Q: A tryptophan sits on one of the target's strands, right where the binder lies alongside. What are these two proteins?

A: The target is a JmjC domain-containing protein from an unclassified Nitrospira, possibly just one domain of it, and its partner is a 64-residue minibinder. All structures here are modelled, so every effect on binding is a prediction rather than a measurement.

Q: The target's sequence is: MMDWAGSPLRELFAPVIEVAKQVTTLSDRCRHAARGPDWEVVEVWANVQRNGGTNAAHSHPGSFWAGVYYVDVGEVCPTLGKGGELQIYDPRGCLPRMLAPYLQYSMTELHDAGTSISYSPAAGQCLLFPGWLFHAVNTYRGTAPRISVAFNLDPVLQQGPLSSAHADAVGGSRR

The starting binder, our first baseline, is: RRVRVRGYADSADELLELLRRAVKRAVEEADRLGDTSAEIEVIVEDESGRRSSFRLPVQENPPI

The two are predicted to dock like this:
């Protein structure tokens, strides 16, 4: 049963909030907490690209998680050459690739040196990624609109911003 | 300019489908009006007739 008294956005994003709970844990300093944080949807907006539209590289530094739900991907397709891929950048920047672009690490923990990932989304997919992850939408040359809904998740603090986040996990606020 | 879309939903899946329809409708109306941005208001009604709503901006990202 939906709880409209809380927020339609929370009900809409309930499955994503559950994933965020599953993939986030308290740090070792707070390991005595009985459970990880709850989540709040703090921003929701739709983006449309077409006819050469783009989205410049950016991150969401005010939020722990960022996400995107793909409503319609238009003509985004690897074989059509229309662009519109989600580009995800290596957080180390270009430094590993600038040193030796002809080499790659063979250890799976390090991945390729300084690469970015180009992801072709499909309608109905929802991605959740760290808010610090630098990303862009490659120029989209299709005429059919590429439509996505973006959102940010912040943790819900129990007893005030600093006391909940940094208190010993001995049962709540120290104040 | 606000595009209002009303629908019924009793689950998160139905609410998501309503959102999908609402955003597509807003883009289609923006095409007819020549607007590059809009705000949608999604009005959700459950089987008991209880209503709630939310709003989100729709942004068209221009070419460089």
């Amino acid at each position: 049963m939906m709880d409209w008294a809380g927020s339609p956005l929370r009900e809409l994003f309930a499955p994503v909030i559950e994933v965020a709970k599953q993939v986030t844990t308290l740090s070792d300093r707070c390991r005595h907490a009985a459970r990880g944080p709850d989540w709040e949807v703090v921003e929701v907006w739709a983006n449309v690209q077409r006819n050469g539209g783009t989205n410049a590289a950016h991150s969401h530094p005010g939020s722990f998680w960022a996400g995107v739900y793909y409503v319609d991907v238009g003509e985004v397709c690897p074989t059509l050459g229309k662009g519109g891929e989600l580009q995800i950048y290596d957080p180390r920047g270009c430094l590993p690739r600038m040193l030796a672009p002809y080499l790659q690490y063979s250890m799976t923990e390090l991945h390729d040196a300084g690469t970015s990932i180009s992801y072709s989304p499909a309608a109905g997919q929802c991605l959740l990624f760290p808010g610090w992850l630098f990303h862009a939408v490659n120029t989209y040359r299709g005429t059919a609109p590429r439509i996505s809904v973006a959102f940010n998740l912040d943790p819900v603090l129990q007893q005030g911003p600093l006391s909940s986040a940094h208190a010993d996990a001995v049962g709540g606020s120290r104040r | 300019r606000r595009v209002r879309v009303r629908g019924y939903a009793d689950s998160a899946d139905e609410l998501l489908e309503l959102l999908r329809r609402a955003v597509k409708r807003a883009v289609e109306e923006a095409d007819r009006l020549g607007d590059t941005s809009a705000e949608i208001e999604v009005i959700v009604e459950d089987e008991s007739g209880r209503r709630s709503s939310f709003r989100l901006p729709v942004q068209e990202n221009p070419p460089i």

How do they meet?

A: The binder's third strand runs past that tryptophan, W45, and forms backbone hydrogen bonds with the target's A46 and V48. The binder's helix covers target residues including L12, Y69, V71 and V149.

Q: Every substitution is in the binder. Would you expect D10N to loosen its hold on the target?

A: No, it is predicted to tighten it, and D10N enters the baseline. This loop aspartate only grazes the target's M2, and asparagine makes no lasting contact. A negative charge goes, but the contacts don't explain the gain.

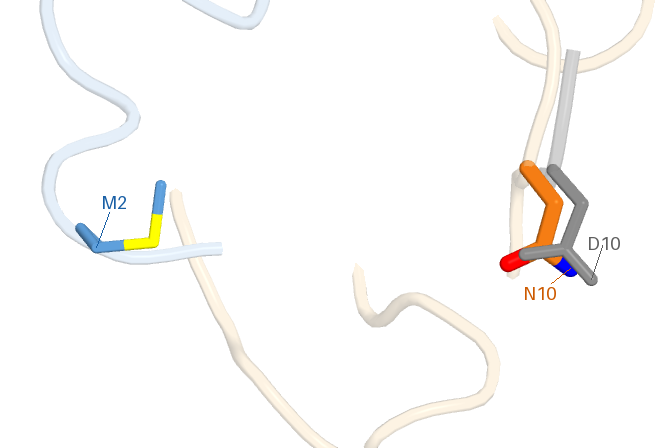
D10N near the target's M2, with the old side chain gray, the new one orange and target residues blue. These views use one predicted model apiece and draw its polar contacts as dashes; the text follows the consensus of the predictions, so the two can differ.

Q: True or false: the S11A, E60K, N61Q variant binds less tightly than the baseline.

A: False; predicted binding is roughly equal, so the baseline stays. On the third strand, K60 trades a salt bridge with the target's R50 for a like-charge encounter. Q61 keeps the backbone bond to target V48 and adds a hydrogen bond to N47, which may compensate, though the pose also shifts. Loop position 11 makes no steady contact either way.

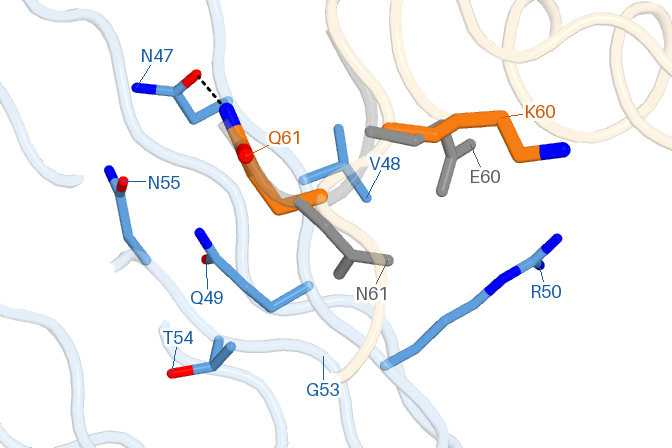
N61Q and E60K beside target residues N47, V48, Q49 and R50.

Q: Is L15E something I'd regret ordering, binding-wise?

A: Probably; predicted binding gets worse. The helix leucine rests against the target's E11 and L12. Glutamate hydrogen-bonds to the backbone of target residues R10 through L12, but gives up nonpolar contact with L12 and puts an acid beside E11, likely a poor exchange.

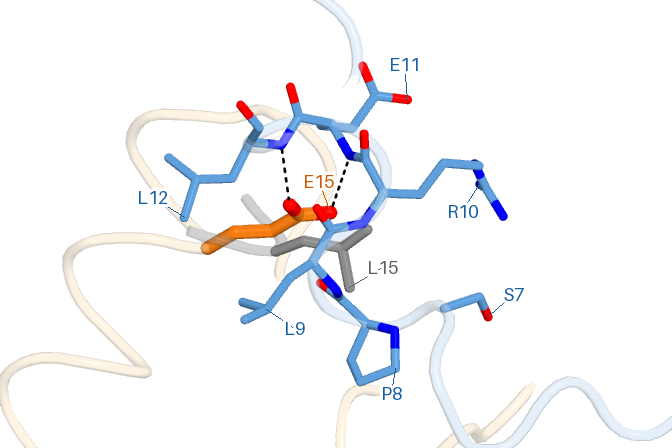
L15E with target residues L9, R10, E11 and L12.

Q: Is the D31Q, F54Y, P63F variant predicted to be the better binder?

A: No, it is predicted to be far worse. On the helix, Q31 reduces a salt bridge with target R50 to a hydrogen bond. On the third strand, F54 nestles against target P8, L9 and L12, whereas tyrosine keeps only P8 and hydrogen-bonds to E11. In the tail, F63 newly reaches target A56. Lost charge pairing and nonpolar contact could both contribute.

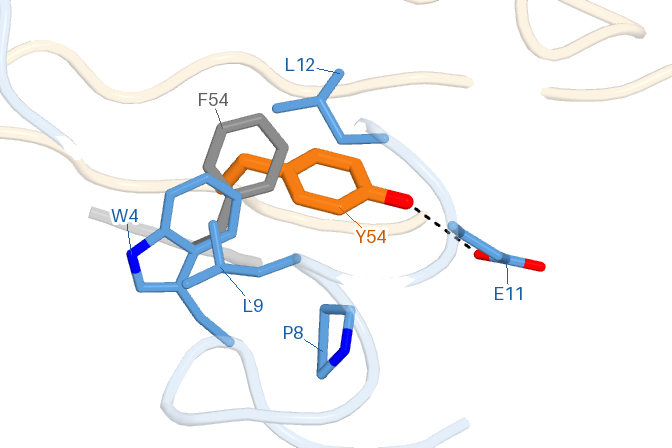
F54Y among target residues P8, L9, E11 and L12.

Q: Tell me whether L16I, I43V and F54H together leave binding better or worse.

A: Much worse in the prediction, with a shifted pose. Helix residue 16 keeps target Y69 but loses L12. H54 leaves target P8 and L12, retaining L9 while touching W4 and bonding to D3's backbone. Position 43, on the second strand, has no steady contact before or after. Again the target's L12 loses cover, a plausible cause that this combination cannot isolate.

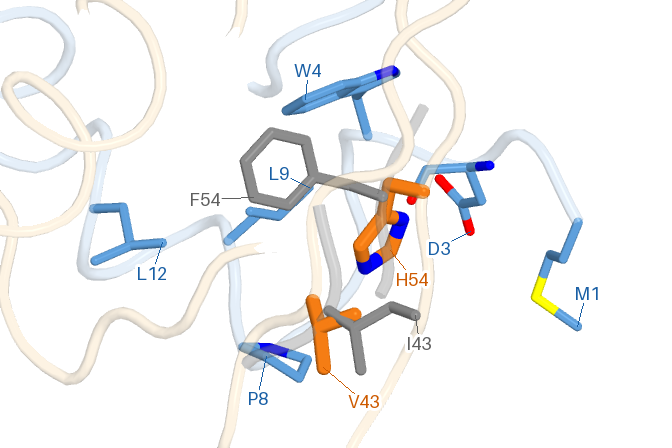
F54H and I43V, with target residues D3, W4, P8, L9 and L12.

Q: Would you expect A30M to loosen the hold?

A: No, the modelled hold tightens, and A30M is carried forward. The helix alanine just brushes target R50, methionine finds no steady partner, and binder V27 loses contact with target V48. The contacts leave this improvement unexplained.

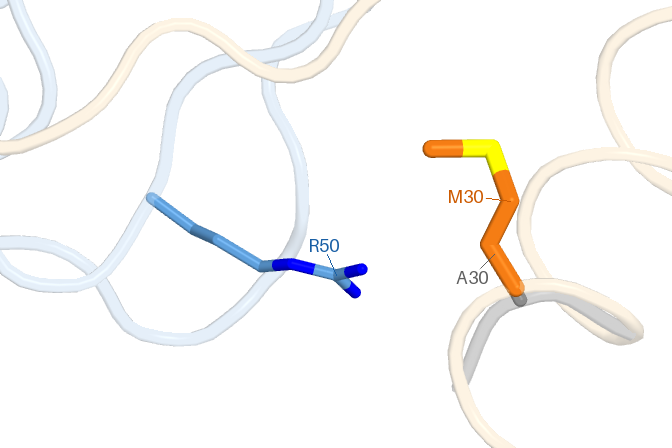
A30M near the target's R50.

Q: True or false: V44H binds less tightly than the baseline.

A: False; computed binding is about equal, and valine stays. This second-strand position exchanges contact with target W4 for P8. Binder L15 and S52 also let go of W4, suggesting that this tryptophan contributes little.

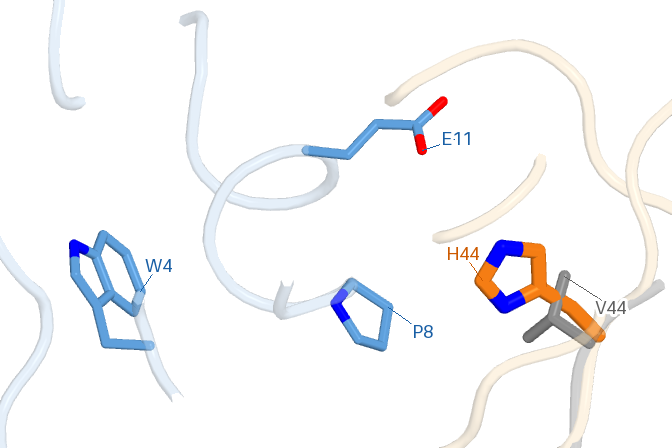
V44H beside target residues W4, P8 and E11.

Q: Would I regret ordering A12S, E60D and P62R together?

A: No, predicted binding improves, and all three join the baseline. Helix position 12 still touches target P15. The shorter D60 keeps the salt bridge to target R50 while giving up nonpolar contact with V48 and R50. In the tail, P62 merely skims target G53 and T54, whereas arginine pairs with E43, lies against W45 and makes a backbone hydrogen bond to N47. This round alone cannot apportion the credit.

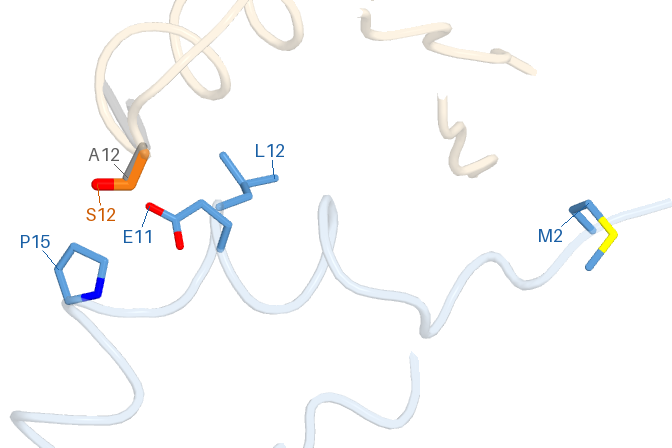
A12S with target residues E11, L12 and P15.

Q: Is V23L, V58I, I64A predicted to be the better binder?

A: No, it is predicted worse. The baseline's terminal I64 fits among target N47, V68, V137 and A150, its backbone bonding to N55, H60 and H135; alanine holds none of these. In the helix, V23's contact with target A46 becomes glancing with leucine, while strand residue I58 keeps A46 and adds V48. Losing the tail's anchor is the likeliest cause, though it is not tested alone.

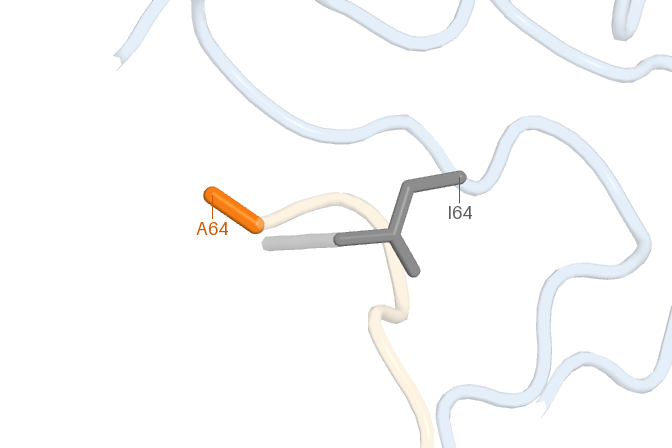
I64A, with the old binder laid onto the new pose and no target residue close enough to draw.

Q: Do L15D, L16E and L56Q leave binding better or worse?

A: Far worse by prediction, and the variant has no reliable placement on the target. In the baseline, helix residues L15 and L16 share target L12, L16 also meets Y69, and strand residue L56 covers target V44 and W45. Charged and polar replacements probably strip too much nonpolar surface from the interface.

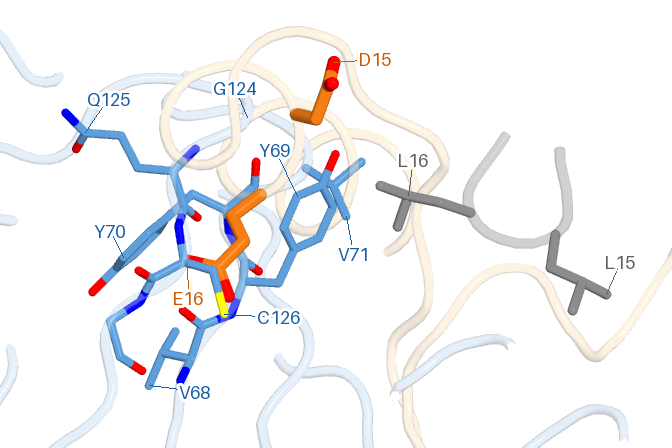
L15D and L16E laid onto the earlier design's pose, near target residues V68, Y69, Y70 and V71.

Q: Would you expect R50H, at the binder's own R50, to loosen the hold?

A: No, the predicted hold is essentially unchanged, so arginine remains. It sits on the third strand without a steady partner. Histidine reaches target W4, again suggesting that W4 offers little.

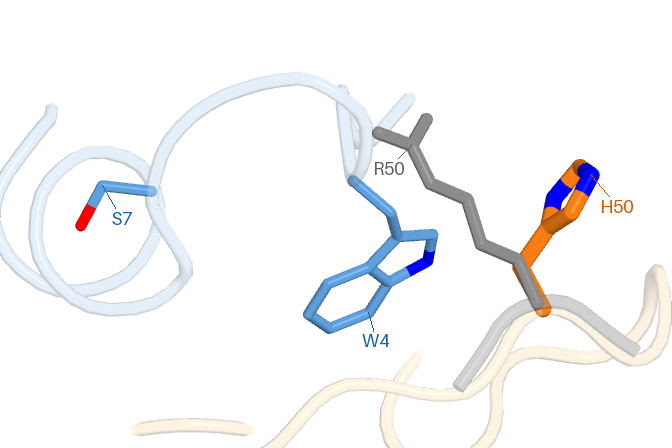
Binder R50H near target residues W4 and S7.

Q: True or false: the binder's R50K variant binds less tightly than the baseline.

A: False; modelled binding is much the same, and it is not kept. Lysine preserves the charge and, like arginine, makes no lasting target contact.

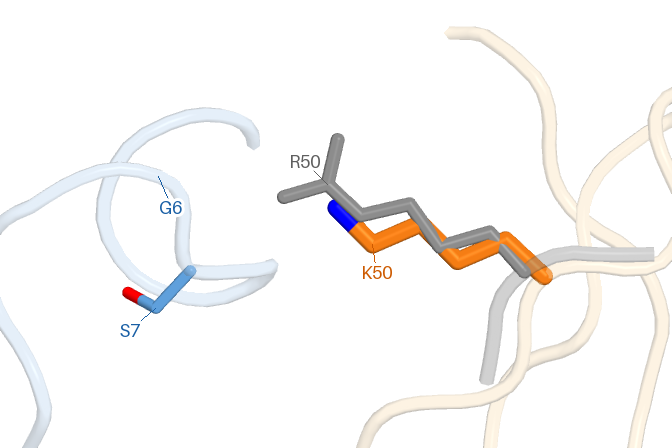
Binder R50K near target residues G6 and S7.

Q: Is R62L an order I'd regret?

A: Not really; predicted binding hardly moves, and the baseline keeps arginine. Leucine loses the salt bridge to target E43 but retains the W45 contact and the backbone bond to N47. The charge pair therefore looks dispensable, and the shared contacts may matter more.

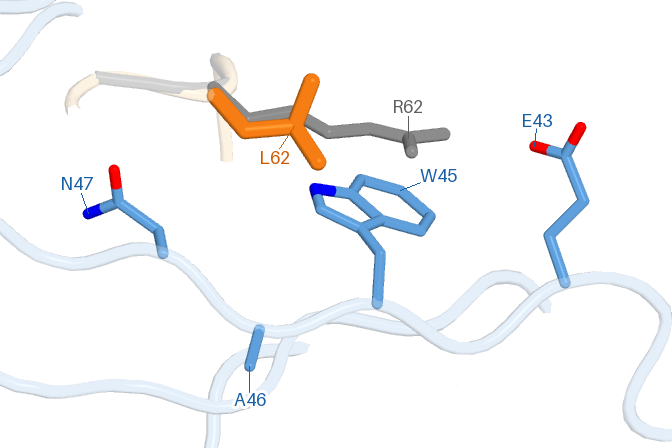
R62L with target residues E43, W45 and N47.

Q: Is R55E predicted to be the better binder?

A: No, it is predicted comparable and is left out. Neither side chain at this third-strand position steadily engages the target, which probably explains why reversing the charge is tolerated.

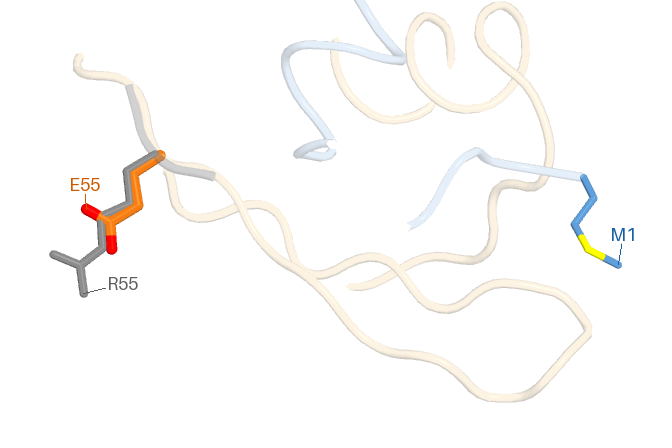
R55E near the target's M1.

Q: Tell me whether L19I, D31Y and I64S leave binding better or worse.

A: Predicted binding is much worse, and the pose moves. In the helix, L19 sits against target V149, which isoleucine only grazes, and Y31 forfeits the salt bridge to target R50. S64 loses the terminal isoleucine's nonpolar contacts and backbone bonds. Any of these losses could contribute.

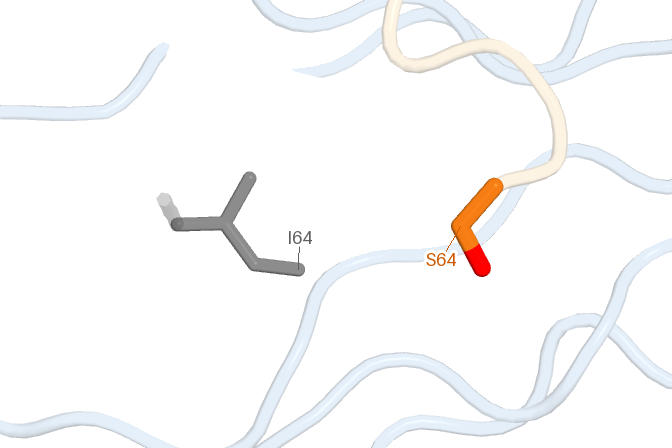
I64S, with the old binder laid onto the new pose and no target residue within drawing range.

Q: Would you expect R20S to loosen the hold?

A: No, the computed hold is about the same, so the baseline stands. The helix arginine lies against target Y69 and hydrogen-bonds to it, while serine touches V71 instead. That hydrogen bond appears to be optional.

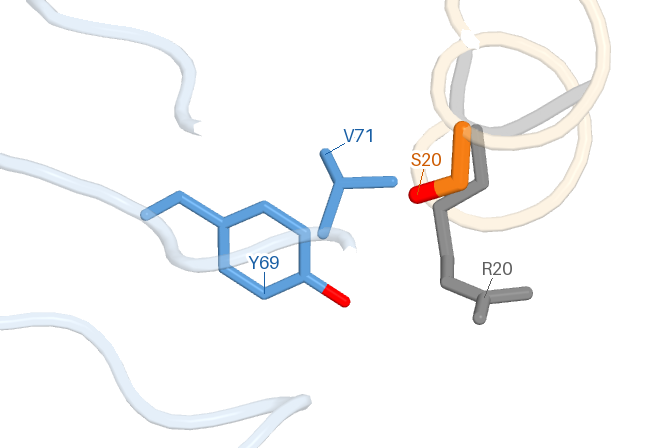
R20S beside target residues Y69 and V71.

Q: Which design comes out best overall?

A: The one carrying D10N, A12S, A30M, E60D and P62R. It is predicted to bind far better than the start, with a confidently modelled interface.

Its sequence is: RRVRVRGYANSSDELLELLRRAVKRAVEEMDRLGDTSAEIEVIVEDESGRRSSFRLPVQDNRPI

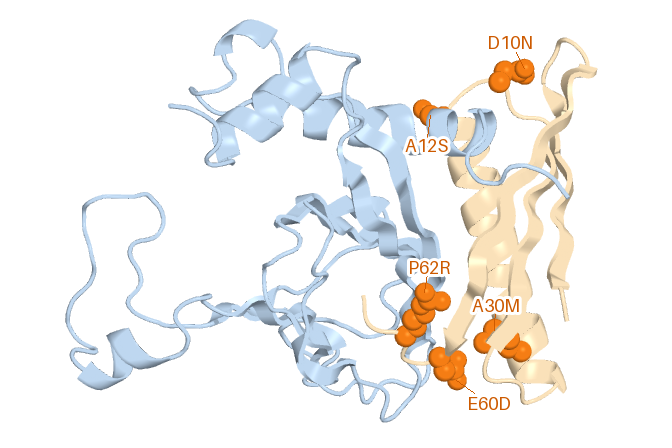
The final complex, target pale blue and binder pale orange, with side chains that differ from the start as orange spheres.

Q: What does this target want from a binder?

A: The predictions favor backbone pairing from binder residues 57, 59 and 61 to target A46 and V48, flanked by nonpolar side chains. That means leucines at 15 and 16 and phenylalanine at 54 around target L12, leucine at 19 against V149, leucine at 56 over V44 and W45, and isoleucine at 64 reaching V68, V137 and A150. Only position 15 is tested alone, so the others are less certain.

They also favor aspartate at 31 facing target R50, again on combined evidence, and either arginine or leucine at 62 against W45. Asparagine at 10 and methionine at 30 help for unclear reasons, while binder positions 20, 44, 50 and 55 tolerate the changes tried. Avoid charged or polar replacements over the target's nonpolar patches, even ones that gain hydrogen bonds, and avoid shrinking the terminal isoleucine.